# Designing a minibinder for hydroxyacylglutathione hydrolase

The target is hydroxyacylglutathione hydrolase from Eubacteriales.

Target sequence: MGQLKIVCAQLGPIDTNTYILMDDEIKEAIVIDPAGSPEEIIKFLENEGYSLDGVLLTHGHHDHIGGLEGLREHYDPWKLRVYAAKPEQEVLMVKDYNLSPMFGEGYTTHANMMINDKQIFEVTSKHKCQCLYTPGHTVGSCCYYFAEEGWLFSGDTLFAGSVGRSDFPTGDAQTLLKSLNHVVMNLPDEVIVYPGHGPSTTIGEERETNPFVER

Starting binder sequence: MAKELNYEELAEIVKRLKKEGLKARVFVYQDNTLLDEIEVNEELNARAEEVLKKVGDGPLGPIFVHTEDDNVYYVEPDEAKEALKKIASL

Predicted complex (target, then binder):
Amino acid sequence: MGQLKIVCAQLGPIDTNTYILMDDEIKEAIVIDPAGSPEEIIKFLENEGYSLDGVLLTHGHHDHIGGLEGLREHYDPWKLRVYAAKPEQEVLMVKDYNLSPMFGEGYTTHANMMINDKQIFEVTSKHKCQCLYTPGHTVGSCCYYFAEEGWLFSGDTLFAGSVGRSDFPTGDAQTLLKSLNHVVMNLPDEVIVYPGHGPSTTIGEERETNPFVER
Amino acid sequence: MAKELNYEELAEIVKRLKKEGLKARVFVYQDNTLLDEIEVNEELNARAEEVLKKVGDGPLGPIFVHTEDDNVYYVEPDEAKEALKKIASL
Repeated sequence: MGQLKIVCAQLGPIDTNTYILMDDEIKEAIVIDPAGSPEEIIKFLENEGYSLDGVLLTHGHHDHIGGLEGLREHYDPWKLRVYAAKPEQEVLMVKDYNLSPMFGEGYTTHANMMINDKQIFEVTSKHKCQCLYTPGHTVGSCCYYFAEEGWLFSGDTLFAGSVGRSDFPTGDAQTLLKSLNHVVMNLPDEVIVYPGHGPSTTIGEERETNPFVER
Repeated sequence: MAKELNYEELAEIVKRLKKEGLKARVFVYQDNTLLDEIEVNEELNARAEEVLKKVGDGPLGPIFVHTEDDNVYYVEPDEAKEALKKIASL
């Protein structure tokens, strides 16, 4: 089985972690939270000979989706799979919920592949992940759990030493804490957390030290 | 917030949008995968009928209606085929 590799690029207006996952044997790639610079993402993938199988959105705020339409324009809009948790569609579709007016002219977008809670799905021809609903930062925030690799892409639910804000539209503080403590903290200690902002961490480190984790 | 409707309510919203000439889009899913994105205009009925024909007896996923003023209305999958049939006959 080919192995996925991770590249992290800080893109967009507030240096959001965009993750590119790649398998060199099959030349397939996935982008998680294309925050900006779609031309640079496209150039990287095409110069290295990768096909783009899909885009995974942890949530629909502009700083995580700002490059999405550029990718969709370049790759066939009907073949490029853009995934989000089903409840997050409303955030993507409503300008004030996706926060695009805070950064420029407001816009709307959508996911063409809605995902159910705990759904396991193939992200490449050989690799799969599980969508875990973790609402609270937004109504449909989710994490993508790669169980075979031991990776969690947590978006703005869990950061090293902190959690995401819950005071934007569709956010809720109590819901975020439930997601953290009843979903995210159920994962094994060894799982590496790749957040939407800031450095990576592990579930074990956050279980011991994160002030929002219940003890 | 997106507002969940039954098939009659969604069809009535679309009928109003079409009659008033307000910009809106209808997103039709099958098994959580987008099948079509249809503008609410003079071609709406024909496009909706094409989707019904393509799907045949198969199930639809939810239908979302997004209006120019950022309202989102939807029906769950069990309402979707009847909603689309009514839209096709507007």

Every structure and effect described here is a computational prediction, not a measurement.

## Candidate 1

Q: Is predicted binding weaker or stronger with E to A at binder position 68?

A: Neither; it is about the same. E68 sits in a binder loop and only grazes target K95, and alanine makes no lasting contact. The charge here seems to contribute little, and the starting design stays.

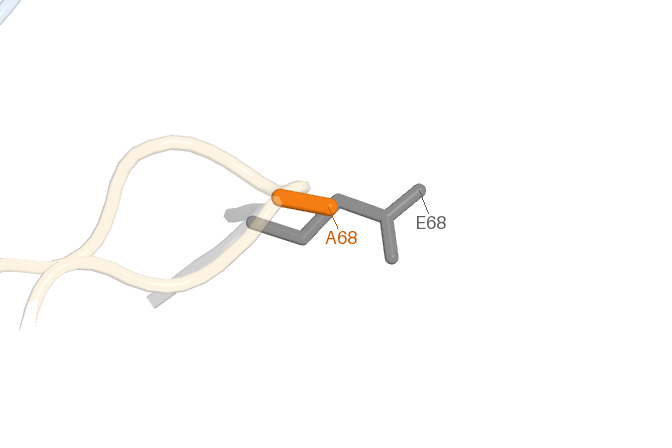
E to A at position 68, with the old side chain gray and the new one orange; target residues, blue in other close-ups, are too distant to appear. These views use one predicted model apiece and draw its polar contacts as dashes; the text counts only contacts that most of the models share.

## Candidate 2

Q: With L to Y at position 34 and D to L at position 36, is the binder predicted to be worse than the starting design?

A: Yes, far worse. In the binder's third strand, L34 rests against target W78 and N112 and shares a backbone hydrogen bond with N112, while D36 just brushes W78. The variant has no reliable placement on the target. Tyrosine may be too bulky for the leucine's space, but either substitution could be responsible.

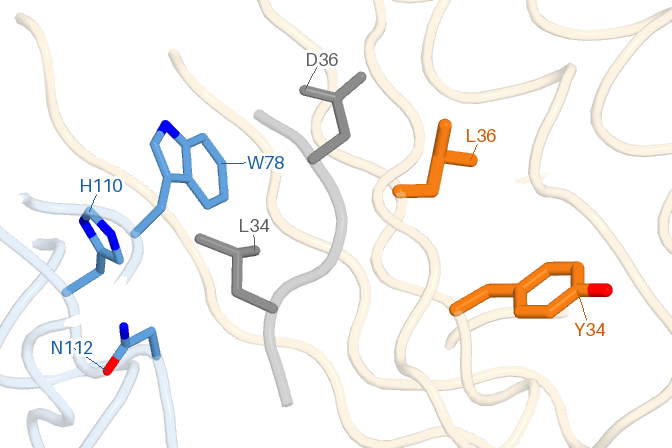
L to Y at position 34 and D to L at position 36, overlaid on the earlier pose with target W78, H110 and N112.

## Candidate 3

Q: True or false: L to Y at position 35 is expected to favor binding.

A: True, and by a wide margin. Leucine at this third-strand position makes only glancing contact with target W78, and so does tyrosine, so these contacts do not explain the gain. Y35 is carried forward in the best design so far.

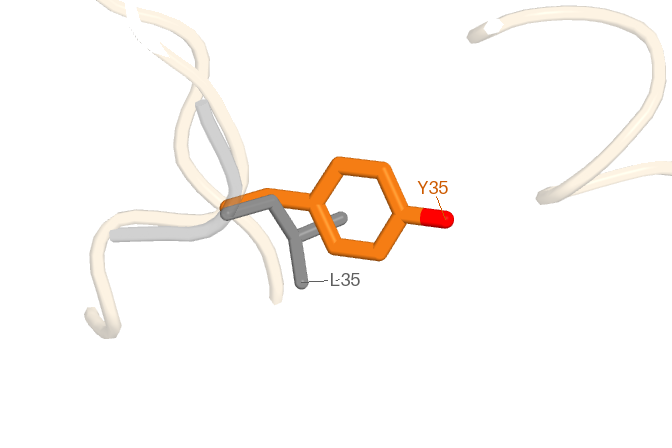
L to Y at position 35, with no target residue near enough to be drawn.

## Candidate 4

Q: Does T to S at position 33 reduce the binder's predicted affinity?

A: Yes, sharply. Both residues lie against target M113 from the third strand, but serine lacks threonine's methyl group. Elsewhere, binder H66 loses its hydrogen bond to the backbone of target M93, and binder D70 loses contact with target V94. Threonine's branched side chain favors strand geometry, so it may help hold the binder in position.

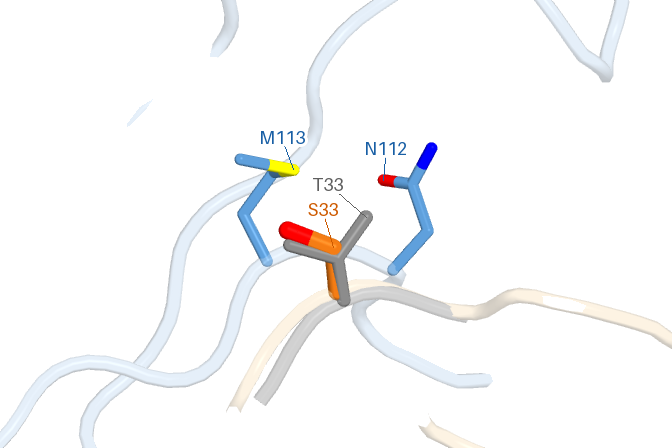
T to S at position 33, beside target N112 and M113.

## Candidate 5

Q: What would you anticipate from M to R at position 1 together with T to Y at position 33?

A: A large decline in predicted binding. Binder M1, in the first strand, touches target Y97 and makes a backbone hydrogen bond to it, while binder T33 meets target M113. With both replaced, no dependable bound arrangement emerges. The added charge or the bulky ring could be at fault, and this pair cannot tell us which.

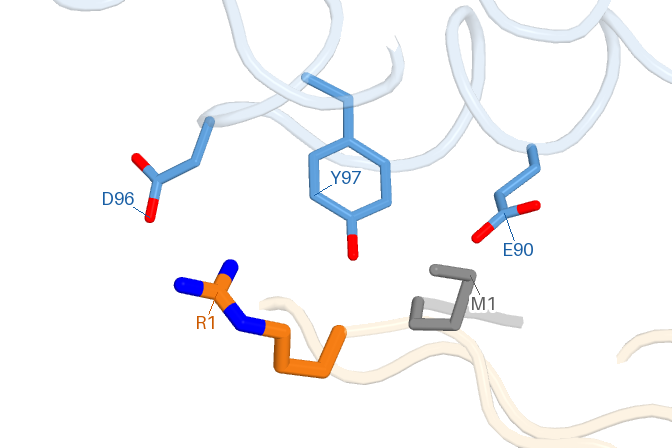
M to R at position 1, with target E90, D96 and Y97.

## Candidate 6

Q: Weaker or stronger in the prediction: the binder with E to D at position 76?

A: Much weaker. From a binder loop, E76 forms a salt bridge with target K86. Aspartate keeps the charge but holds no steady contact, probably because it is a carbon shorter. Binder D70 also comes away from target V94. Reach appears to matter here along with charge.

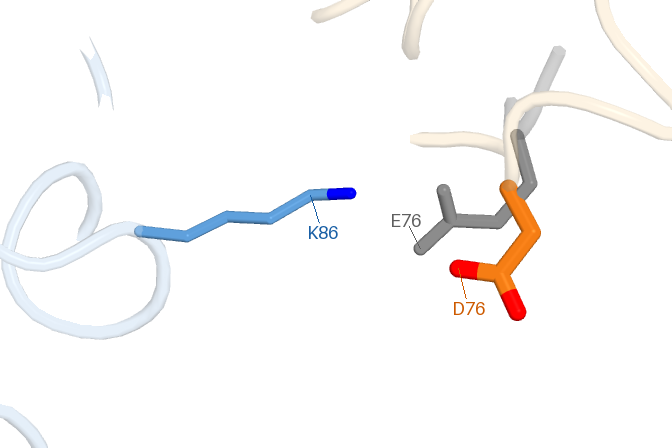
E to D at position 76, with target K86.

## Candidate 7

Q: Is the variant with L to V at position 34 predicted to bind worse than the best design so far?

A: Yes, much worse. Binder L34 provides packing against target W78 and N112, plus backbone pairing with N112, whereas the valine variant cannot be placed with confidence. Valine is also hydrophobic and suits strands, which suggests that leucine's length and shape are what count.

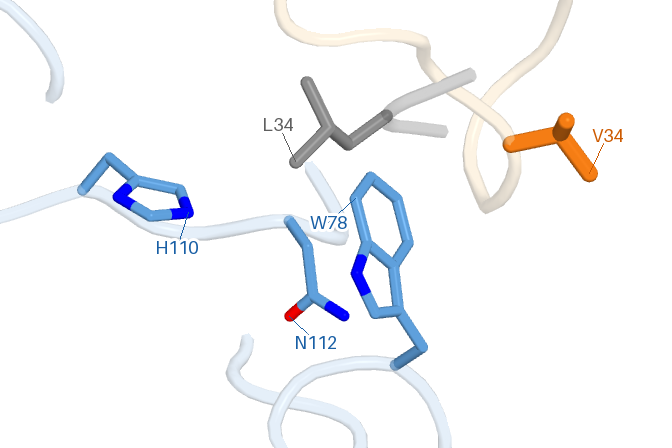
L to V at position 34, overlaid on the earlier pose with target W78, H110 and N112.

## Candidate 8

Q: True or false: relative to the best design so far, A to Y at position 2 favors modelled binding.

A: True. Alanine in the binder's first strand touches only target E90, while tyrosine spreads across target Q89, E90 and V94. The broader coverage plausibly outweighs a contact lost between binder F27 and target M93. Y2 is carried forward with Y35.

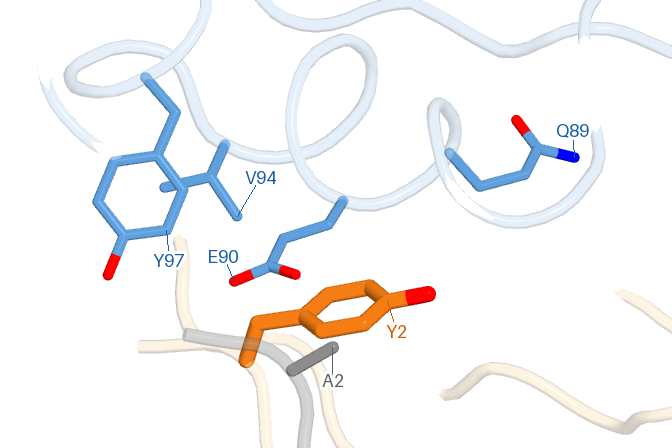
A to Y at position 2, with target Q89, E90, V94 and Y97.

## Candidate 9

Q: Do M to F at position 1 and Y to M at position 29 together lower computed affinity?

A: Yes, greatly. Binder M1 now only skims target V94. Binder Y29, in the second strand, hydrogen bonds to target Q89 and the backbone of A111, and lies against N112 and M114. The variant finds no convincing position on the target. Losing tyrosine's hydroxyl is a likely cause, though the pair does not isolate it.

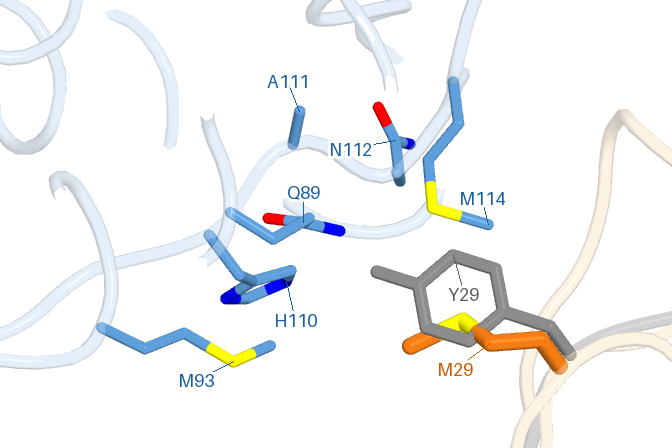
Y to M at position 29, overlaid on the earlier pose near target Q89, A111, N112 and M114.

## Candidate 10

Q: If you tried L to N at position 34 with P to F at position 62, what would you expect?

A: A steep fall in predicted binding. Binder L34 normally meets target W78 and N112, and P62, in the fourth strand, sits against target M114. The new complex is too uncertain to read contacts from. Polar asparagine may suit W78 poorly, and phenylalanine may crowd M114, but their effects cannot be separated.

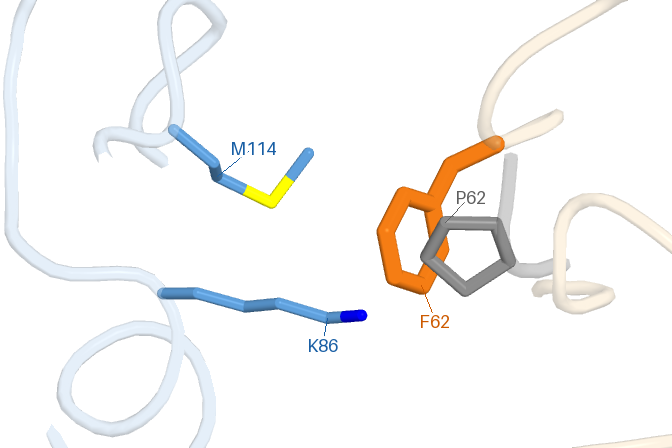
P to F at position 62, with target K86 and M114.

## Candidate 11

Q: Is modelled binding weaker or stronger with L to K at position 34 and H to N at position 66?

A: Far weaker. Beforehand, binder L34 contacts target W78 and N112, and H66, in the fourth strand, contacts target T108. Afterward, there is no trustworthy pose. Lysine brings a charge to a packing site, and the result matches the other replacements of L34, although N66 may contribute.

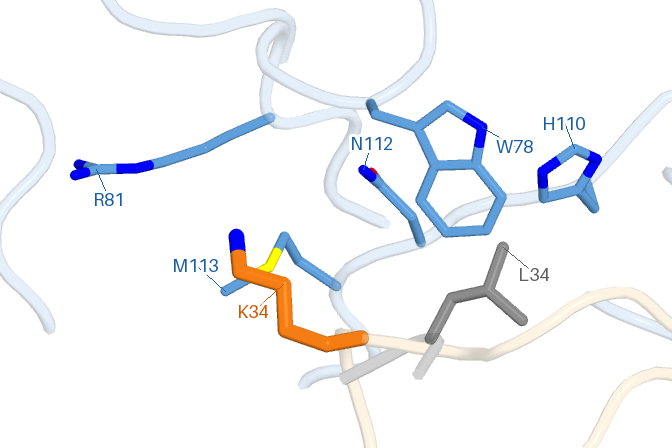
L to K at position 34, overlaid on the earlier pose with target W78, R81, H110, N112 and M113.

## Candidate 12

Q: Is the binder with Y to N at position 29 expected to be worse than the best design so far?

A: Yes, by a long way. Binder Y29 hydrogen bonds to target Q89 and A111 while resting against N112 and M114; with asparagine, the binder has no well-defined placement. Asparagine can form hydrogen bonds too, but it probably lacks the reach and ring surface this site calls for.

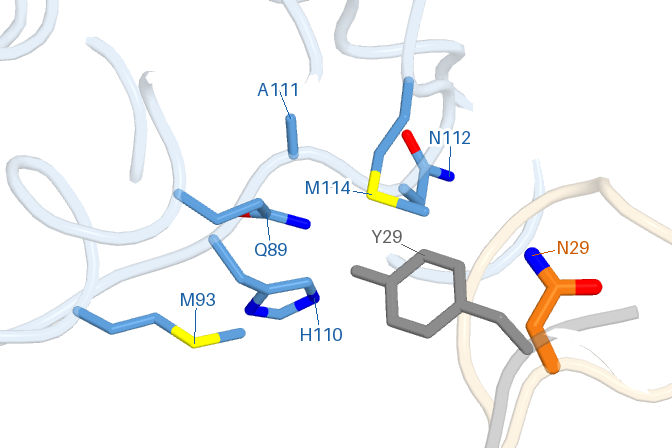
Y to N at position 29, overlaid on the earlier pose near target Q89, A111, N112 and M114.

## Candidate 13

Q: True or false: H to V at position 66 with D to E at position 70 favors predicted binding.

A: True. Where binder H66 touched target T108, valine makes a hydrophobic contact with target M93. In the fifth strand, glutamate keeps aspartate's packing against target K95 and adds a salt bridge to it, presumably through its extra length.

There are possible costs: E70 lies near the like charge of target D96, and binder Y29 loses its packing against target N112. Neither substitution can take the credit alone, and both are carried forward.

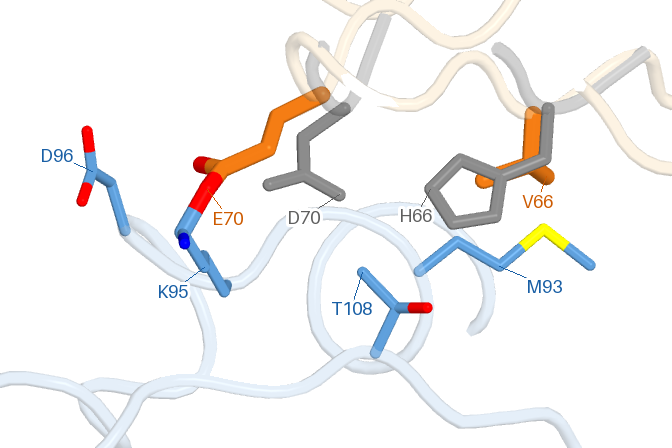
H to V at position 66 and D to E at position 70, with target M93, K95, D96 and T108.

## Candidate 14

Q: Does V to D at position 72 reduce expected affinity?

A: Yes, severely. Binder V72, in the fifth strand, nestles against target M93 and V94, and the aspartate variant has no reliable bound position. Burying a negative charge against these nonpolar side chains would likely cost it water without supplying a partner.

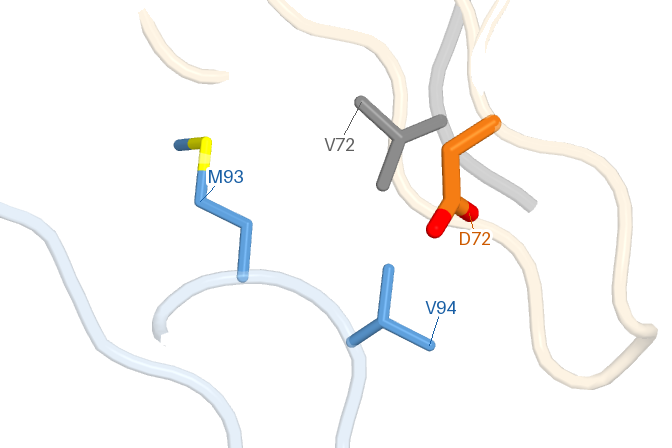
V to D at position 72, with target M93 and V94.

## Candidate 15

Q: What would you anticipate from T to S at position 33, now that the binder carries Y2, V66 and E70?

A: A decline in predicted binding, though a smaller one than in candidate 4. Serine again keeps the contact with target M113, and this time nothing is lost elsewhere. The contacts do not explain the decline, but both results fit a preference for threonine's methyl group or strand-forming tendency.

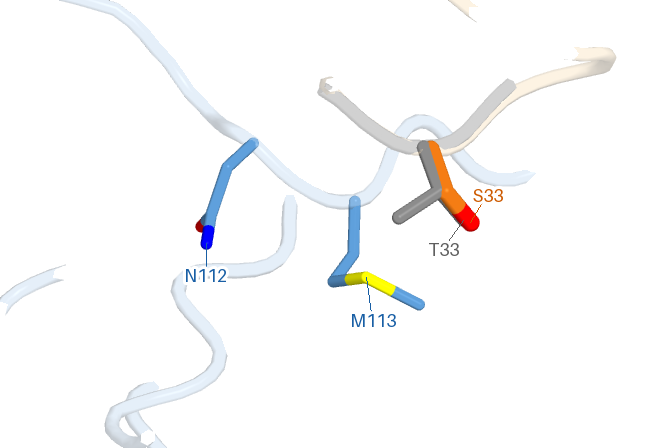
T to S at position 33, with target N112 and M113.

## Candidate 16

Q: Weaker or stronger, as computed: the binder with F to W at position 64?

A: Much weaker. Both rings contact target Q89, M93 and M114 from the fourth strand. With tryptophan, however, binder Y2 loses touch with target Q89, and the salt bridge from binder E76 to target K86 disappears. The larger ring may wedge the surfaces apart.

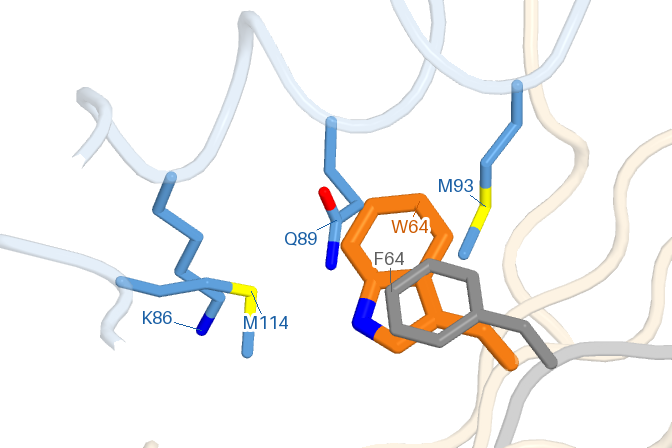
F to W at position 64, with target K86, Q89, M93 and M114.

## Candidate 17

Q: Is the variant with Y to H at position 2 predicted to bind worse than the best design so far?

A: Yes, it is worse. Binder Y2 covers target Q89, E90 and V94, while histidine retains only E90. Like alanine before it, the smaller residue seems unable to span this patch, so Y2 stays.

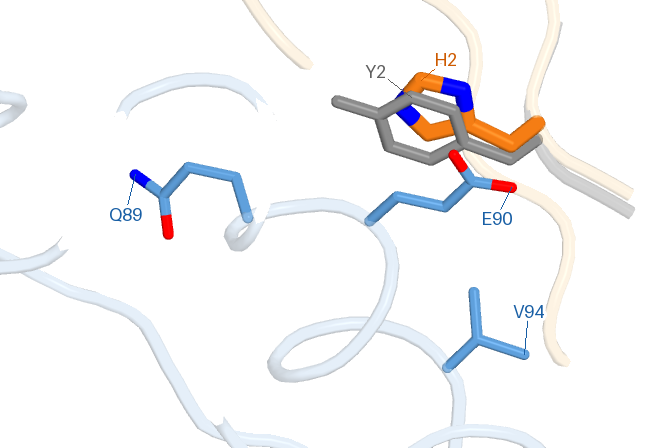
Y to H at position 2, with target Q89, E90 and V94.

## The final design and what this target wants

The best design overall is candidate 13, predicted to bind far better than the start and modelled with a confident interface. It carries A to Y at position 2, L to Y at position 35, H to V at position 66 and D to E at position 70.

Final binder sequence: MYKELNYEELAEIVKRLKKEGLKARVFVYQDNTLYDEIEVNEELNARAEEVLKKVGDGPLGPIFVVTEDENVYYVEPDEAKEALKKIASL

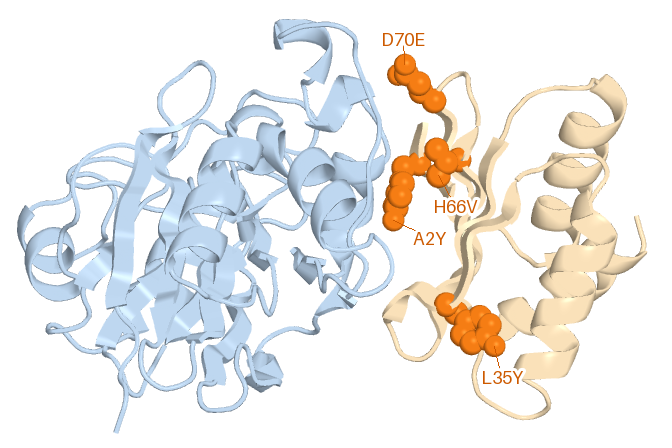
The final complex, with the target pale blue, the binder pale orange and the substituted side chains as orange spheres.

The predictions favor a binder that pairs its backbone with the target's, through binder N32 to target M114 and binder L34 to target N112. Along this stretch, they prefer threonine to serine at position 33, against target M113, and leucine at position 34, against target W78. They also favor tyrosine at position 29, whose ring meets target M114 while it hydrogen bonds to Q89 and A111. Tyrosine at position 35 brings a large predicted gain without an evident contact to explain it.

Alongside, the favored design covers target M93, V94 and M114 with nonpolar side chains: binder F27, P62, F64, V66 and V72. A large aromatic residue at position 2 extends that coverage over target Q89 and E90. Glutamates at binder positions 70 and 76 reach target K95 and K86, although E70 and V66 are supported only as a pair.

The predictions disfavor replacing binder Y29 or L34, putting aspartate at position 72, enlarging F64 to tryptophan, and shrinking Y2, T33 or E76. Even chemically similar substitutions can be costly on this surface, so the favored side chains match their sites in length and shape as well as in charge and polarity.